# Recognition of a TfoX domain by a minibinder

The target, a TfoX domain-containing protein from Xanthomonadales (possibly a single domain of it): MLWQPAVRRSTMATGRDFVDHVIEQSGLAARLSARSMFGEYALYLDETLVGYCADNSLYAKYVPQTAAVLEGLPRQPLYPGSKPHALLDELLDEPQRLRELLLALHARLPPPVPRAASRGQRGARGPRR

The starting design, a minibinder of 63 residues: QTYLEAAAEYFKEKYIGRKYISDDEEVKGKKATGIKLEDSNLTFSFENVDKPLTYDLKALGLI

Structure prediction before any mutation:
């Protein structure tokens, strides 16, 4: 049995140092940002969701629009029960390939939308908009 | 068990009674006291915080 969710996974998260490493390796620090997502991170390129960091691994958003540029990369869930996405860990040591892939994802994904996380019915966002 | 039920179980196991990791200063380090998943919305309630924090898992591409 390779997986026992309650016992092995109770401490899983992504460290901020891993996120910083991804952004540094991407060469896109002015445009690529990370938002907290229940102990993991969602990655936005110019406010477009392009990927994730989960359990200190890097993922690309896998949808029909991005499937062709992600061909050949393994796919796996971010956590038990999530939709699978393309694993990009092998690209962390290939900065040019990582950069080009992230830009290709951005070019194929819809324009920015309102943030996926919210504070219920609060009238303000912090900081404002 | 559905993907939604598996996700709810995972997040309850991970966060209930523990400090939440977040960039959001209102909830950073607060204990999660409740977690629910309705449709595509994962909602955390926290000690001493007025409003819950909700993630749209479909908009995040996770379901």
């Amino acid at each position: 049995m390779l997986w026992q969710p309650a016992v092995r996974r109770s401490t899983m998260a992504t460290g901020r140092d891993f996120v910083d490493h991804v952004i540094e390796q991407s060469g896109l620090a002015a445009r690529l940002s990370a938002r907290s997502m229940f102990g993991e991170y969602a990655l936005y390129l110019d406010e477009t969701l392009v990927g994730y960091c989960a359990d200190n691994s890097l993922y690309a958003k896998y949808v029909p629009q991005t499937a062709a540029v992600l061909e050949g990369l393994p796919r796996q869930p971010l956590y038990p029960g999530s939709k699978p996405h393309a694993l990009l860990d092998e690209l962390l040591d290939e900065p040019q390939r990582l950069r080009e892939l992230l830009l290709a994802l951005h070019a194929r994904l819809p324009p920015p939308v309102p943030r996926a996380a919210s504070r219920g019915q609060r009238g303000a966002r912090g900081p404002r908009r | 068990q559905t993907y939604l039920e598996a996700a709810a179980e995972y997040f309850k196991e991970k966060y209930i009674g523990r400090k939440y990791i977040s960039d959001d200063e209102e909830v950073k380090g607060k204990k999660a006291t409740g977690i629910k998943l309705e449709d595509s919305n994962l909602t955390f309630s926290f000690e001493n915080v007025d409003k819950p924090l909700t993630y749209d898992l479909k908009a995040l591409g996770l379901i």

## The site

In the starting model, target Phe38 lay among binder Phe11, Tyr15, Tyr20, Leu42, Phe44, Tyr55, Leu57 and Leu62. The binder's first helix ran along the target loop from Tyr79 to Gly81, and binder Lys14 formed a salt bridge with target Glu40. The binder's C-terminal tail rested on target Met37 and Tyr52, with backbone hydrogen bonds reaching Lys83 and His85.

All structures and binding effects described here were computed, and only experiments could confirm them. Each variant was made from the best design so far and compared with it.

## The rim of the aromatic patch and the binder's tail

The variant L4E/Y15F ranked better. Binder position 4, in the first helix, had no lasting target contact as either leucine or glutamate. Binder Tyr15 had packed against target Phe38 and hydrogen-bonded to its backbone; Phe15 kept only the packing, suggesting that the ring was sufficient. Binder Leu62 also gained contact with target Leu78 and Tyr79. Neither edit could be credited alone, and both were carried forward.

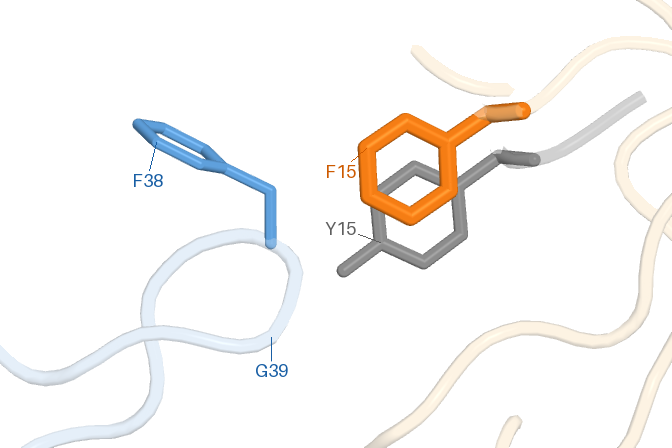
Y15F beside target Phe38 and Gly39, with the old side chain in gray, the new one in orange and target residues in blue. These views use one predicted model apiece and draw its polar contacts as dashes; the text counts only contacts that most of the models share.

Y20F/I63Q was predicted to be harmless, ranking about level, and was not adopted. In the binder's first strand, Phe20 still lay against target Phe38 but lacked the tyrosine's hydrogen bond to its backbone. At the binder's C-terminus, Gln63 only grazed target Gly81 and Lys83, whereas Ile63 had made a backbone hydrogen bond to Lys83. Neither bond appeared essential in this setting.

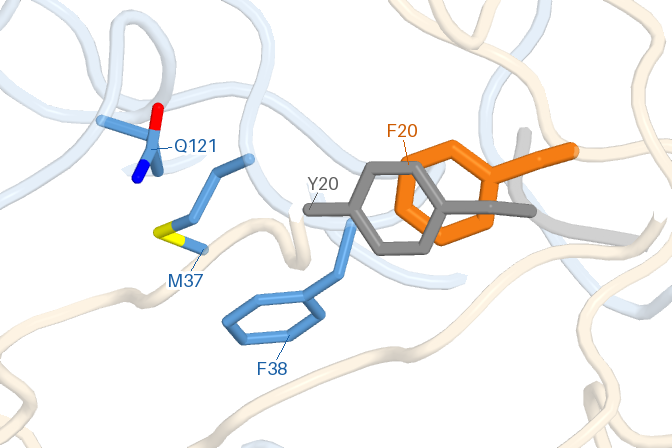
Y20F with target Met37, Phe38 and Gln121.

With T54S/G61I the design ranked far worse, and no reliable pose emerged. Binder Thr54, in the fourth strand, had only brushed target Arg119, while the backbone of binder Gly61 had hydrogen-bonded to target His85. Glycine permits backbone angles that a branched residue resists, so isoleucine may have distorted the tail.

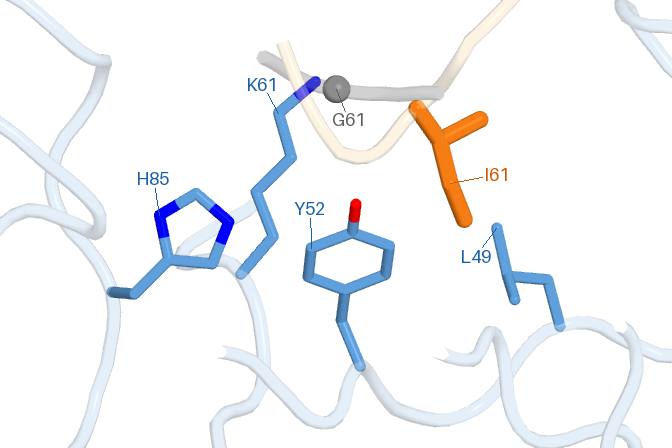
G61I among target Leu49, Tyr52, Lys61 and His85.

L53K/L62K was predicted to be very harmful. Binder position 53, also in the fourth strand, made no steady contact before or after. Binder Leu62 had packed against target Met37, Phe38, Leu78 and Tyr79 and shared a backbone hydrogen bond with Lys83. Lys62 instead formed a salt bridge with target Glu40 and leaned on Tyr52, and the pose shifted. The new ion pair was probably a poor exchange for a leucine in a nonpolar hollow.

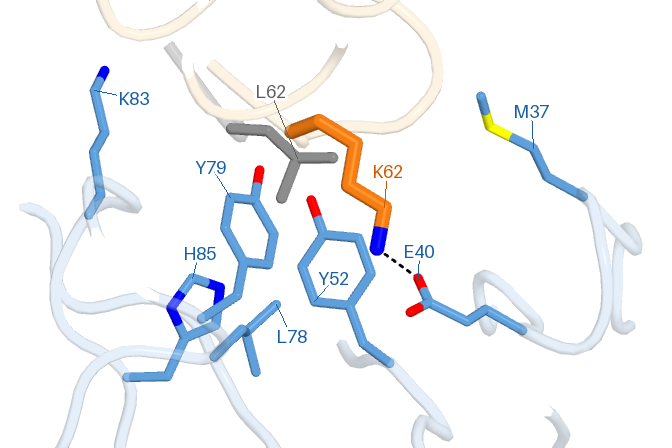
L62K with target Met37, Glu40, Tyr52, Leu78, Tyr79 and Lys83.

## The binder's strands and chain ends

L42D/L53R ranked far worse and could not be placed on the target with confidence. Binder Leu53 had made no steady target contact, but Leu42, in the third strand, had packed against target Phe38. Burying a carboxylate beside an aromatic ring costs it its hydration, so Asp42 was the likelier cause, perhaps disturbing the binder's own core as well.

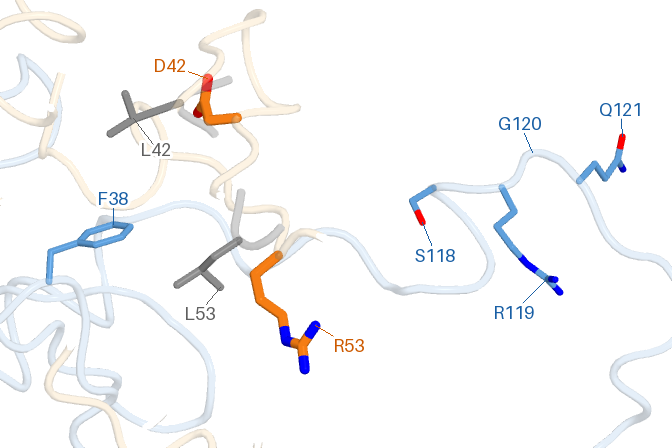
L53R and L42D with target Phe38 and the stretch from Ser118 to Gln121.

Y20L/L53S left the ranking essentially unchanged and was set aside. Binder Leu20 preserved the packing on target Phe38 without the hydrogen bond, and binder Ser53 found a hydrogen bond to target Arg119. The pose shifted, moving binder Phe11 from target Tyr79 to Met37. An aliphatic side chain could apparently serve at position 20, and position 53 could tolerate a small polar one.

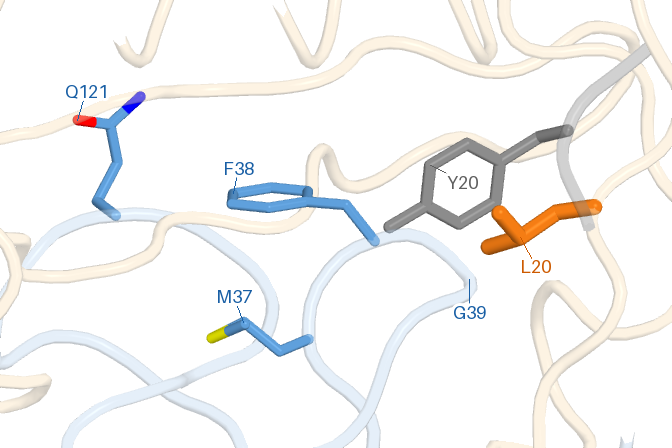
Y20L beside target Met37, Phe38, Gly39 and Gln121.

The pair L42K/F44H was predicted to be strongly harmful, and its pose was too uncertain to interpret. Both original residues, neighbors on one face of the binder's third strand, had packed against target Phe38. Lysine and histidine brought charge and polarity to that face. Since position 42 had now fared badly with either charge, the loss of nonpolar character seemed the best explanation.

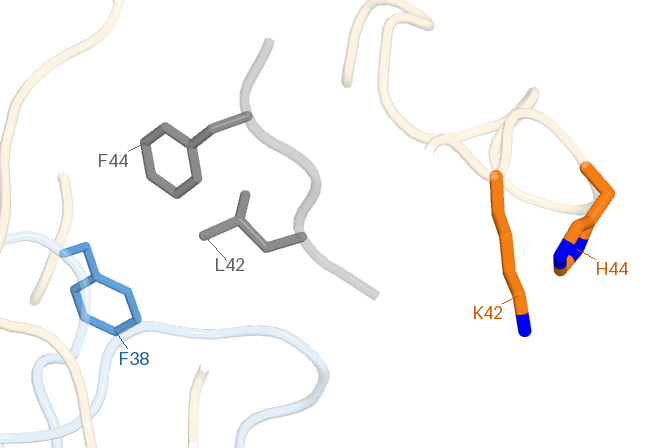
L42K and F44H beside target Phe38, with the variant laid onto the earlier design's pose.

D24Q/I63E ranked far worse. Binder loop position 24 had no steady contact with either side chain. Binder Glu63 lost the backbone hydrogen bond to target Lys83 and lay only loosely near it and Tyr79, forming no salt bridge despite the opposite charge. The pose shifted, but the contacts did not explain so large a fall.

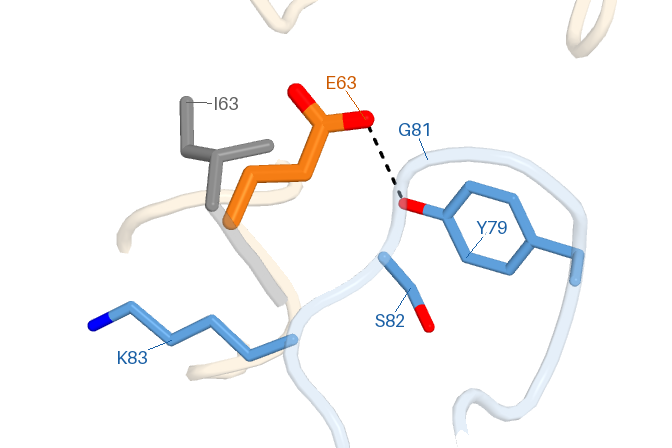
I63E near target Tyr79, Gly81, Ser82 and Lys83.

Y3S/I63Q ranked far better. Near the start of the binder's helix, Tyr3 had packed against target Ser82 and Lys83; the smaller Ser3 made a backbone hydrogen bond to target Tyr79. Binder Gln63 retained the backbone hydrogen bond to Lys83. The pose shifted, and although the tail gave up its bond to target His85, distant contacts appeared: binder Asp23 bonded through its backbone to target Ser36, Glu26 formed a salt bridge with target Arg119, and Lys51 packed against that arginine.

Removing the bulky ring may have let the binder settle differently. I63Q had brought no gain alongside Y20F, but Y3S was never tested alone, so the credit belonged to the pair. This variant became the best design so far.

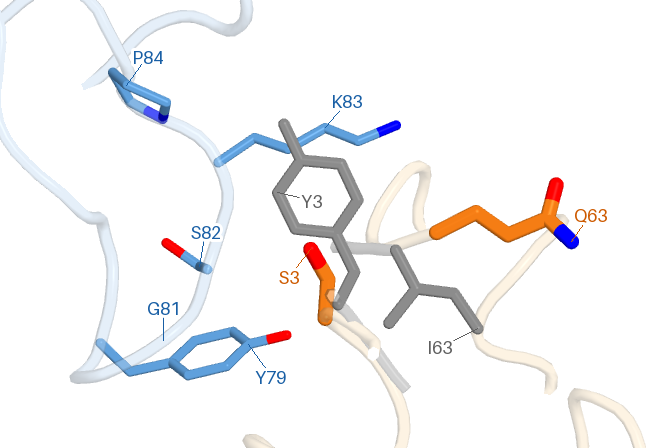
Y3S and I63Q with target Tyr79, Gly81, Ser82, Lys83 and Pro84.

## The contacts along the target's C-terminal segment

E26N/L53I was predicted to be very harmful. In the new pose, binder Glu26 and Leu53 had both packed against target Arg119, with the glutamate also pairing with its charge. Neither Asn26 nor Ile53 held a steady contact, and the shifted binder lost the backbone hydrogen bond between its Pro52 and target Gly120. The shorter, neutral asparagine could not replace the salt bridge, which may have helped hold this segment in place.

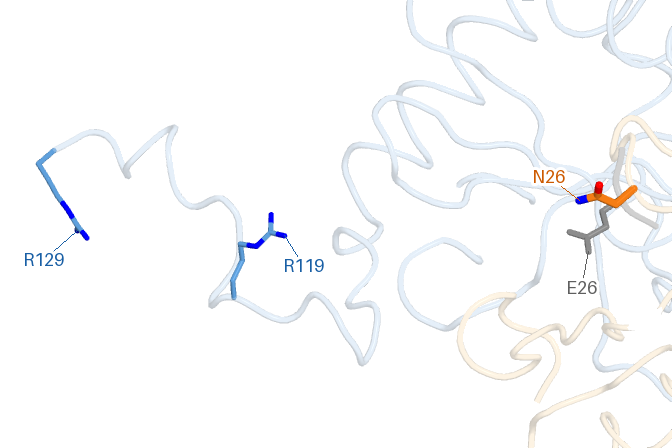
E26N with target Arg119 and Arg129.

P52T/Q63I, which restored the original terminal residue, ranked far worse. The backbone of binder Pro52 had hydrogen-bonded to target Arg119 and Gly120, whereas Thr52 made no lasting contact. Binder Ile63 lost the bond to target Lys83, and in the shifted pose the tail regained its earlier bond to His85. Proline's rigidity may have kept the loop ready for backbone pairing.

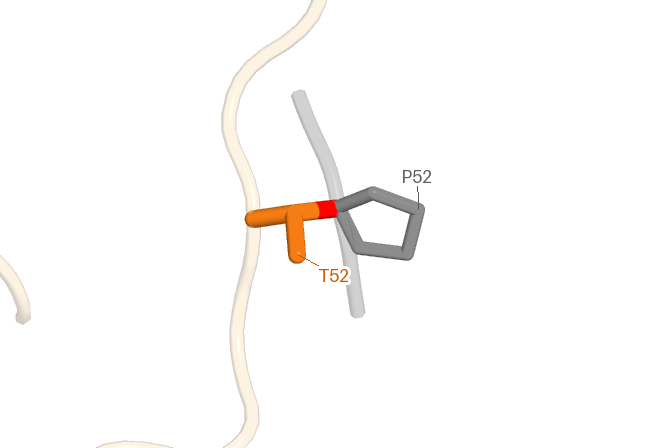
P52T, with no target residue close enough to be drawn.

The ranking was also far worse for E26G/N41Y. Binder position 41, in the third strand, had no steady target contact as asparagine or tyrosine. Binder Gly26 lost both the packing and the salt bridge with target Arg119, and binder Ile21 came away from target Gly39. With this second removal of Glu26, the case for an acid there grew, though neither variant isolated it.

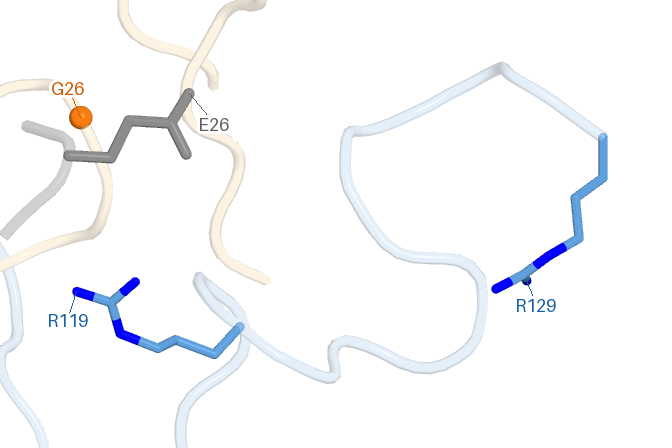
E26G with target Arg119 and Arg129.

A6S/K51H was predicted to do substantial harm. In the helix, binder Ser6 kept the alanine's contact with target Gly81 and added one with Tyr79. Binder Lys51 had packed along target Arg119 and Gly120, with a backbone hydrogen bond to the arginine; His51 packed and hydrogen-bonded with target Arg122 instead. The salt bridge from binder Asp23 to target Arg16 also disappeared. Lysine's long, flexible chain may have fitted along Arg119 better than a ring could.

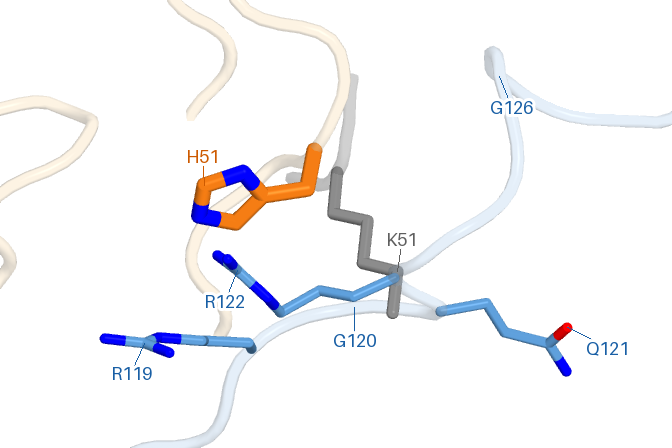
K51H with target Arg119, Gly120, Gln121 and Arg122.

L53V/L60D ranked far worse and yielded no dependable pose. Binder Leu53 had rested against target Arg119. Binder Leu60 had packed against target Met37 and Ala116 while its backbone bonded to target Tyr52. Aspartate was chemically ill suited to those nonpolar neighbors, although the shorter Val53 may have contributed.

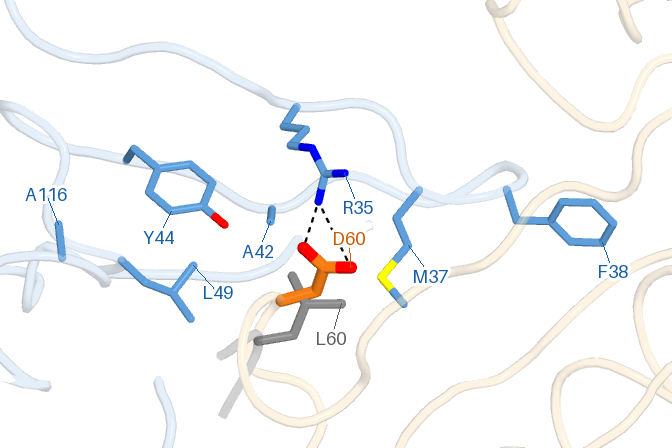
L60D among target Arg35, Met37, Phe38, Tyr44, Leu49 and Ala116.

## The helix and loops around the central patch

A8L/Y20F ranked worse. Binder helix position 8 had no steady target contact with either residue, and binder Phe20 again kept the packing on target Phe38 without the hydrogen bond. The pose shifted, breaking the links from binder Ser3 to target Tyr79 and from binder Asp23 to target Arg16. Because Y20F had been tolerated earlier, either the larger Leu8 acted indirectly or the hydroxyl mattered more in this pose.

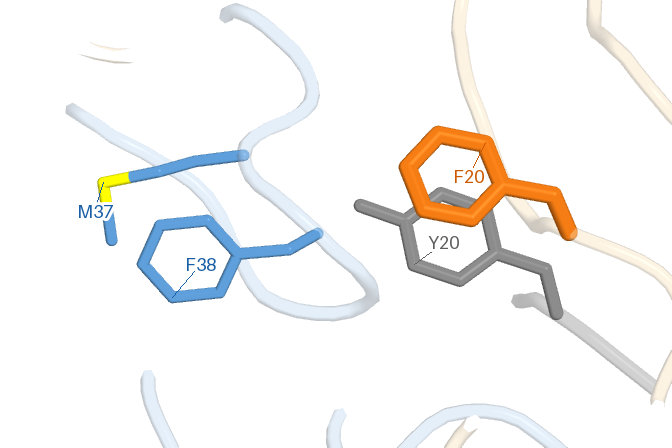
Y20F beside target Met37 and Phe38.

F11Y/S22R was predicted to be harmful. Binder Tyr11 preserved the packing on target Phe38 and Tyr79 and added a hydrogen bond to Glu40, but binder Lys14 lost its salt bridge to that glutamate. Binder Arg22 exchanged the serine's hydrogen bond with target Ser36 for packing on Met12 and bonds to the backbone of target Thr14 and Gly39. As the pose shifted, binder Ile21 left Gly39. The new bonds seemed to displace established ones.

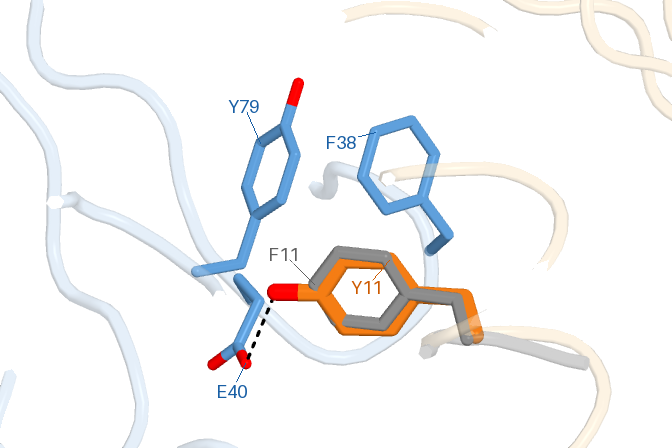
F11Y with target Phe38, Glu40 and Tyr79.

Combining Y20F/P52T gave a design that ranked far worse. Binder Phe20 once more packed on target Phe38 without bonding to it. Binder Thr52 paired with the backbone of target Gln121 in place of Arg119 and Gly120, and the pose shifted. Both variants carrying Thr52 had lost the same bonds and fallen steeply, which pointed toward a role for the proline.

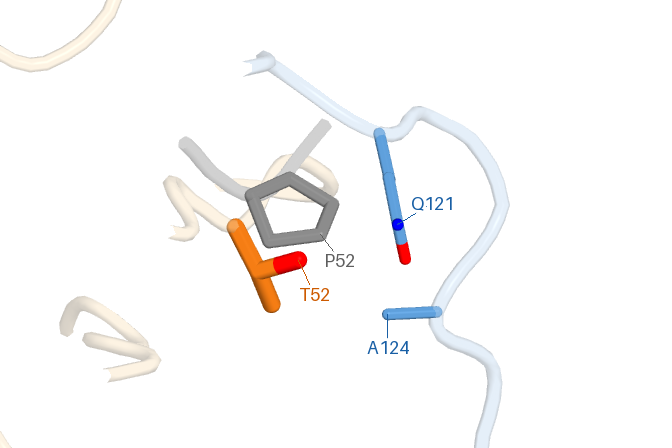
P52T with target Gln121 and Ala124.

A6L/K51E ranked worse. Binder Leu6 still touched target Gly81, but binder Glu51 scarcely reached target Arg119, losing the lysine's packing and backbone hydrogen bond. The pose shifted, and binder Ile21 again parted from target Gly39. Opposite charges produced no salt bridge here, suggesting that Lys51 had contributed through shape and backbone placement.

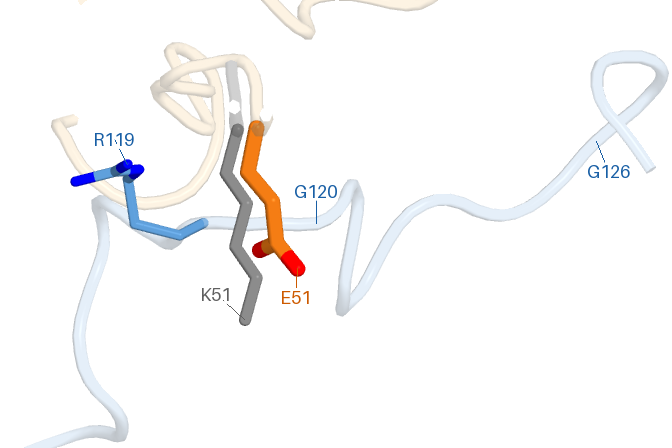
K51E with target Arg119, Gly120 and Gly126.

## The interface as a whole

The best design overall carried Y3S/L4E/Y15F/I63Q. It ranked far better than the starting design, and its interface was predicted with confidence.

Its sequence: QTSEEAAAEYFKEKFIGRKYISDDEEVKGKKATGIKLEDSNLTFSFENVDKPLTYDLKALGLQ

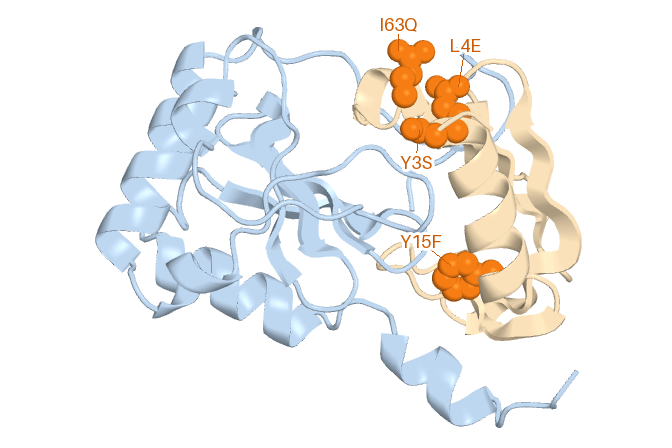
The final complex, with the target in pale blue, the binder in pale orange and the side chains that differ from the start as orange spheres.

The predictions favored a nonpolar enclosure for target Phe38 and Met37, built from binder Phe11, Phe15, Tyr20, Leu42, Phe44, Tyr55, Leu57, Leu60 and Leu62. Every variant that put a charge at position 42, 60 or 62 ranked far worse. Position 15 did well without a hydroxyl, and position 20 accepted phenylalanine or leucine in the earlier pose, though tyrosine remained the safer choice in the final one.

Along target Ala116 to Gly120, the models favored backbone pairing through binder Pro52, Thr54 and Asp56, with Lys51 and Leu53 lying against Arg119 and the acidic Asp24 and Glu26 meeting its charge. Binder Lys14 and Asp23 supplied salt bridges to target Glu40 and Arg16. The backbone bond from binder Ile21 to target Gly39 was missing in many lower-ranked variants.

Near target Tyr79 to Lys83, the preferred combination was a small serine at binder position 3, alanine at 6 and a neutral glutamine at 63, with glycine kept at 61. Because edits always came in pairs, these individual preferences remained inferences. Taken together, the predictions argued against charges in the nonpolar patch, against removing the acid at 26 or the proline at 52, and against new polar contacts gained at the expense of existing packing and backbone bonds.